Student: A tyrosine stands out on one helix of the target site, near a patch of leucines and a methionine. What are the two proteins?

Tutor: The target is a cyclic nucleotide-binding domain-containing protein from unclassified Elusimicrobiota, possibly just one domain of it, and the design is a 94-residue minibinder. Every structure and outcome here comes from prediction, not measurement.

Student: So the target reads: MVYDKTPDELSWLLNFFMKVDMFSALSPEELYEVVRHIRKTNYRKDDRIVEQGTAGDSFFIISKGTAKAILKKDHKTVELGVLGPDQFFGEMALILDQPRSATVMAAEDLECFVLLKTDFQLLVSKNPVFAKIVQTASKERSSKINKKN

And the starting binder reads: LLARLRRYATTPRERRHFDEFEALHAELVAVAASPDATDDEEEELIRRAAESFSKIPAELGPRAFSPEDLAAEFLRVLRAGLTPEEREERRRRQ

Binder Ala72, in helix 4, has no steady contact with the target. What does A72I do?

Tutor: The variant is expected to be a stronger binder and becomes the parent. Ile72 rests against target Glu29 and that tyrosine, Tyr32, probably covering surface alanine cannot reach. Binder Arg76 also gains a salt bridge to target Glu29, and binder Asp39 meets target Lys19.

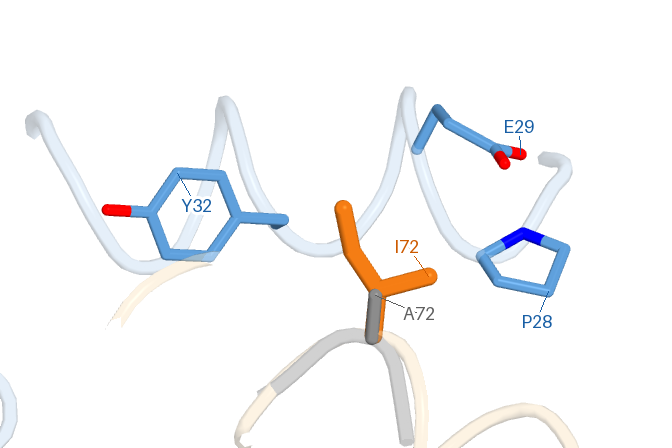
A72I, with the old side chain in gray, the new one in orange and target Pro28, Glu29 and Tyr32 in blue. These views use one predicted model apiece and draw its polar contacts as dashes; the text follows the consensus of the predictions, so the two can differ.

Student: Binder Ile46 touches target Ser11 and Leu14, while binder Arg79 lies on Met18 and Ser24 and hydrogen-bonds to the backbone of Phe23 and Leu26. What about I46L, I72K and R79S together?

Tutor: They score far below the parent, with no reliable docking. Serine is probably too short for those backbone bonds, but any of the three could be responsible.

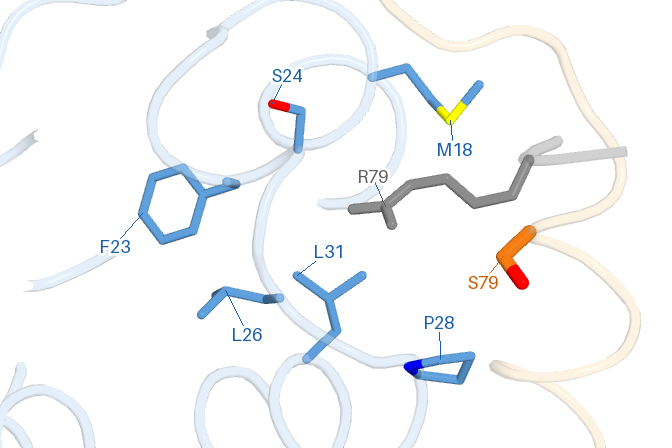
R79S, with target Met18, Phe23, Ser24 and Leu26.

Student: Ala50, in binder helix 3, sits against target Pro7. How does A50Q fare?

Tutor: The predicted effect is strongly negative, and the binder's position becomes uncertain. Glutamine may be hard to accommodate among this parent's side chains.

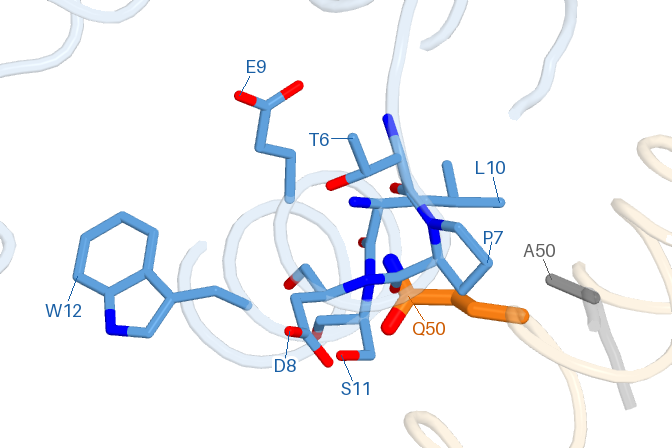
A50Q laid onto the parent's pose, near target Pro7, Leu10 and Ser11.

Student: And P67E, where a proline in binder helix 4 touches target Val2 and Tyr3?

Tutor: It scores below the parent. Glu67 keeps only Tyr3, and the hydrogen bond from binder Glu43 to target Asn15 disappears. Proline's rigidity may help position the helix.

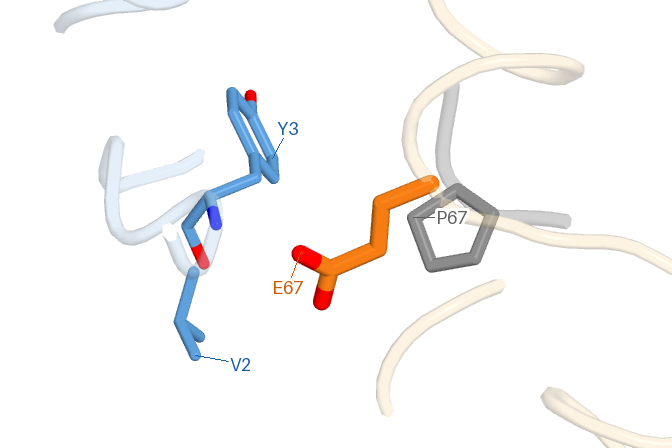
P67E, with target Val2 and Tyr3.

Student: Glu42, in binder helix 3, only grazes target Asn15. What happens with E42Q?

Tutor: The variant is expected to be a much weaker binder, and no dependable complex emerges. So light a contact does not explain that, though the lost charge may matter.

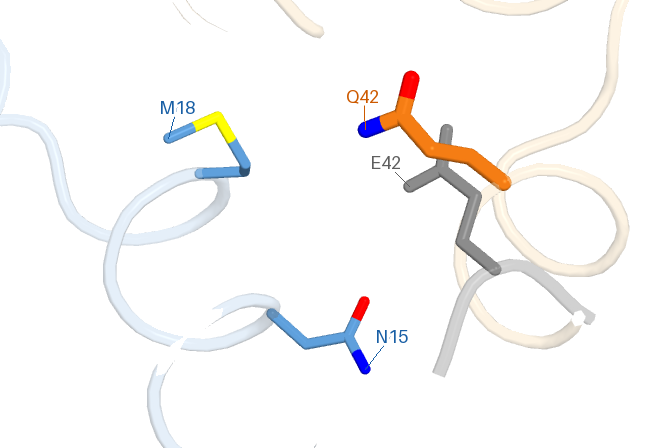
E42Q, with target Asn15 and Met18.

Student: In the same helix, Asp39 lies against target Lys19. What does D39N give?

Tutor: A large negative predicted effect. Asn39 leaves Lys19 and merely brushes target Asn15. The two side chains are similar in shape, which suggests charge is the difference.

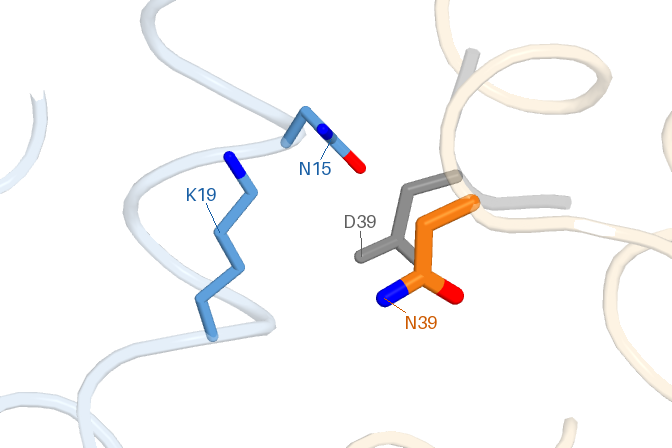
D39N, with target Asn15 and Lys19.

Student: What if that aspartate beside Lys19 is replaced through D39S?

Tutor: This too scores far below the parent. Ser39 holds no lasting contact, and binder Glu43 loses its bond to target Asn15. Both neutral replacements are consistent with a preference for an acid here.

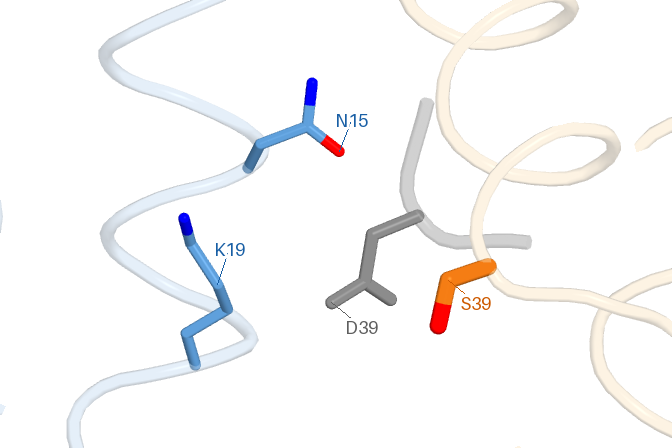
D39S, with target Asn15 and Lys19.

Student: Binder Arg47 touches target Pro7 and forms a salt bridge with Asp8, binder Glu68 meets Tyr32, and binder Leu78 covers Leu14 and Met18. What about R47N, E68V and L78W?

Tutor: The expected result is a much weaker binder, with no trustworthy placement. Losing the salt bridge or crowding in tryptophan could hurt, but the effects cannot be separated.

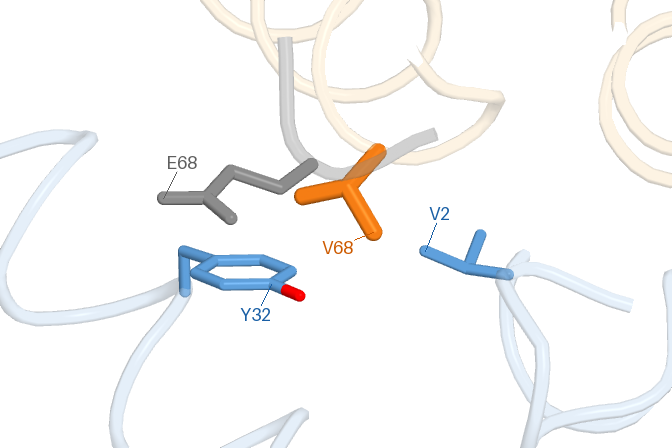
E68V laid onto the parent's pose, with target Val2 and Tyr32.

Student: Phe74, in binder helix 4, lies on target Leu10 and Leu14. How does F74G compare?

Tutor: It scores far below the parent and finds no convincing fit. Glycine probably leaves a gap, and it also tends to destabilize helices.

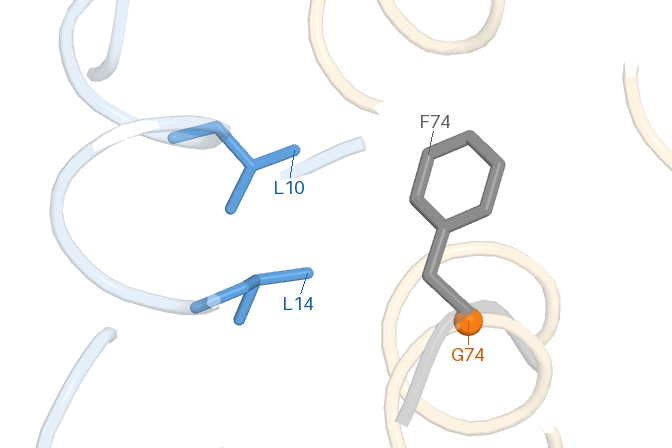
F74G, with target Leu10 and Leu14.

Student: Binder Arg13, in helix 2, and Ser34, in a loop, have no steady target contacts, whereas Arg79 bonds to the target backbone. What do R13E, S34D and R79K do?

Tutor: The predicted effect is positive, and all three carry forward. Lys79 touches target Met18, Ser27 and Pro28 and hydrogen-bonds to the backbone of Ser24 and Leu26, while binder Asp39 loses Lys19. Lysine may suit those carbonyls well, but the two new acids could contribute without touching the target.

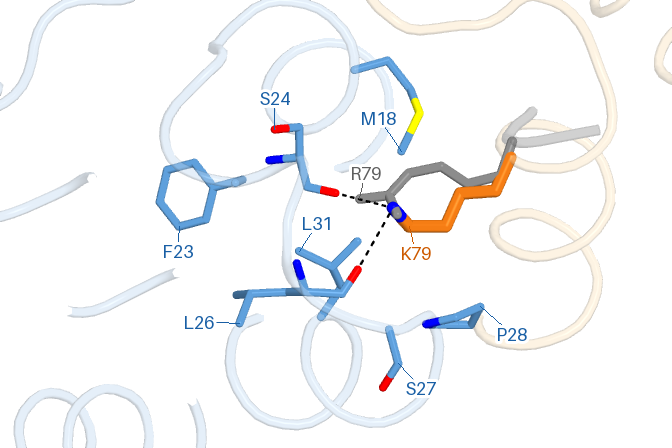
R79K, with target Met18, Ser24, Leu26, Ser27 and Pro28.

Student: Binder Ala50 still meets target Pro7, binder Phe74 still covers Leu10 and Leu14, and Glu86 in binder helix 5 has no steady contact. What about A50Q, F74Q and E86Q?

Tutor: This variant scores above the parent and takes its place. Gln50 reaches target Pro7 and Leu10, Gln74 just skims Leu14, and Gln86 stays clear. Binder Glu68 gains a salt bridge to target Arg36, and binder Asp39 regains Lys19. A50Q alone scored far below an earlier parent, so removing the phenyl ring may make room for it, though no variant isolates that pairing.

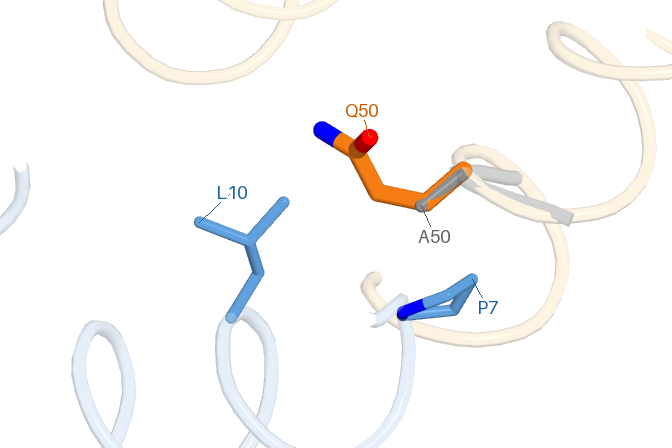
A50Q, with target Pro7 and Leu10.

Student: What does R47L do to the binder arginine that touches target Pro7 and pairs with Asp8?

Tutor: The predicted effect is strongly negative. Leu47 keeps no steady contact, and the salt bridge from binder Glu68 to target Arg36 goes too. Leucine cannot pair with an acid, so the binder probably loses an anchor.

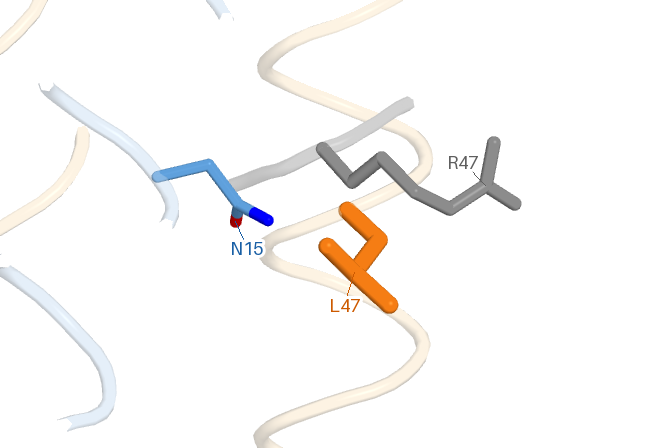
R47L, with the parent laid onto the variant's pose and target Asn15 drawn.

Student: Binder Glu68 sits against target Tyr32 and pairs with Arg36. How about E68Q?

Tutor: It is expected to be a much weaker binder. Gln68 keeps Tyr32 but not the salt bridge, and the binder's contact with Lys19 and bond to Asn15 vanish. Shape is nearly preserved, so charge is the likely cause.

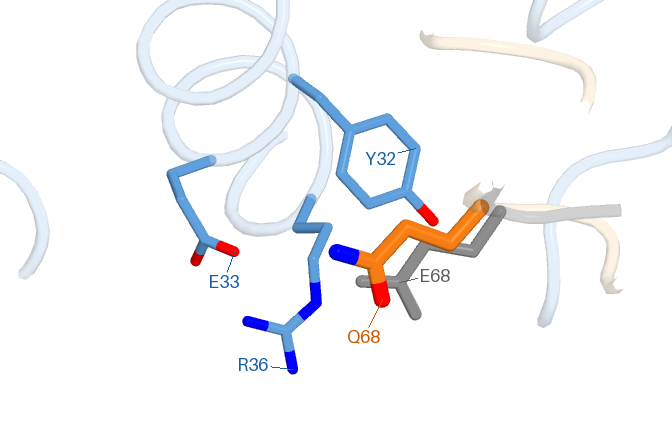
E68Q, with target Tyr32, Glu33 and Arg36.

Student: Arg76, in binder helix 4, forms a salt bridge with target Glu29. What follows from R76E?

Tutor: The variant scores below the parent. Glu76 touches target Pro28 instead, and the polar bonds to target Asn15 and Arg36 are lost. The two glutamates presumably repel each other.

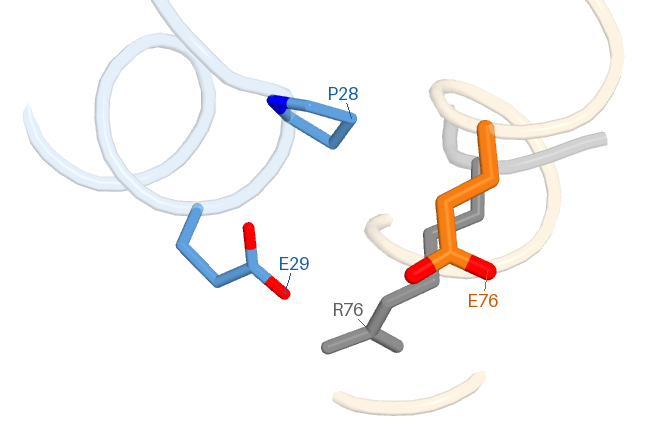
R76E, with target Pro28 and Glu29.

Student: Pro35, in a binder loop, has no steady contact, Glu68 meets target Tyr32 and Arg36, and Ile72 covers target Pro28, Glu29 and Tyr32. What about P35D, E68D and I72A?

Tutor: The predicted effect is large and negative, leaving the docking unresolved. I72A reverses an earlier gain and aspartate may fall short of Arg36, but neither is tested alone on this parent.

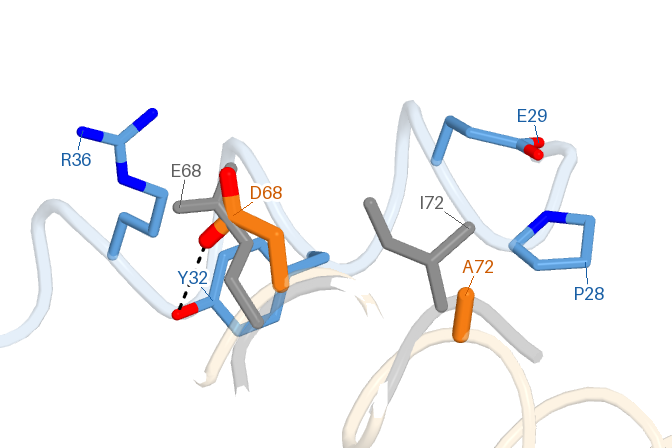
E68D and I72A, with target Pro28, Glu29, Tyr32 and Arg36.

Student: Binder Glu51 touches target Pro7, binder Leu75 sits among Leu14, Pro28 and Leu31, and binder Lys79 bonds to the backbone of Ser24 and Leu26. What do E51Y, L75F and K79Y give?

Tutor: They score far below the parent, without a credible binding arrangement. The rings may crowd the interface, and tyrosine lacks lysine's charged tip, but individual effects are unknown.

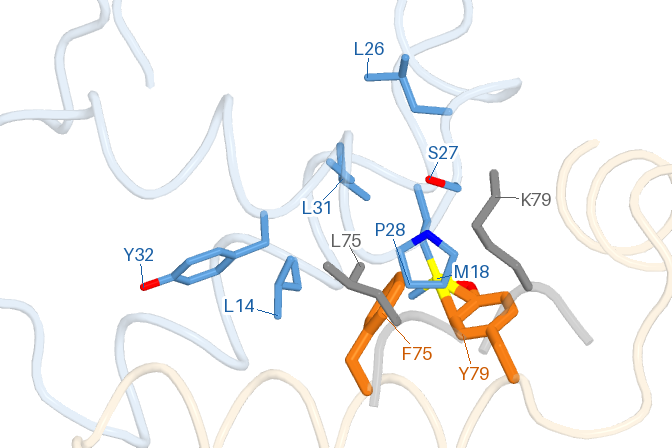
L75F and K79Y, with target Leu14, Leu26, Pro28 and Leu31.

Student: Which design is best overall?

Tutor: The one carrying R13E, S34D, A50Q, A72I, F74Q, R79K and E86Q. It scores far above the start and has a confidently predicted interface. Its sequence is: LLARLRRYATTPEERRHFDEFEALHAELVAVAADPDATDDEEEELIRRAQESFSKIPAELGPRAFSPEDLAIEQLRVLKAGLTPEQREERRRRQ

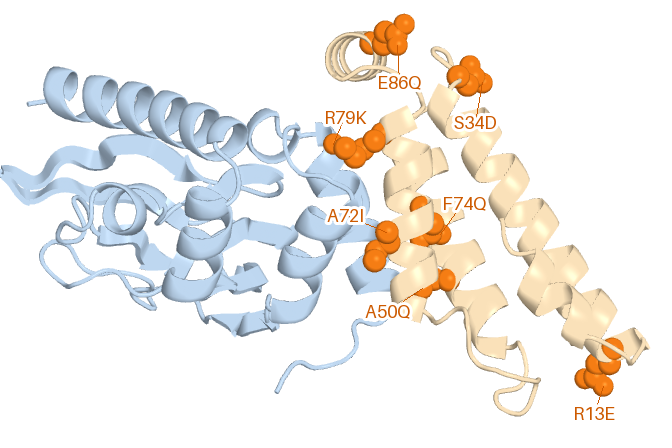
The final complex, with the target pale blue, the binder pale orange and side chains that differ from the start as orange spheres.

Student: What does this target want from a binder?

Tutor: The predictions favor a nonpolar center, carried by binder helices 3 and 4. Binder Ile46, Leu75 and Leu78 cover the patch of target Leu14, Met18 and Leu31, and Ile72 does better than alanine beside target Tyr32.

Around that center, they favor complementary charges: binder Arg47 for target Asp8, Glu68 for Arg36, Arg76 for Glu29 and Asp39 near Lys19. They also favor keeping binder Glu42 and Pro67, and the best design retains Glu43's bond to target Asn15 and a long basic side chain at 79 facing the backbone around Leu26.

The predictions disfavor neutralizing or reversing the tested charge pairs, glycine at 74, and Gln50 as a lone replacement with Phe74 present. Added aromatic bulk at 75, 78 or 79 also looks risky, though that evidence comes only from combined replacements.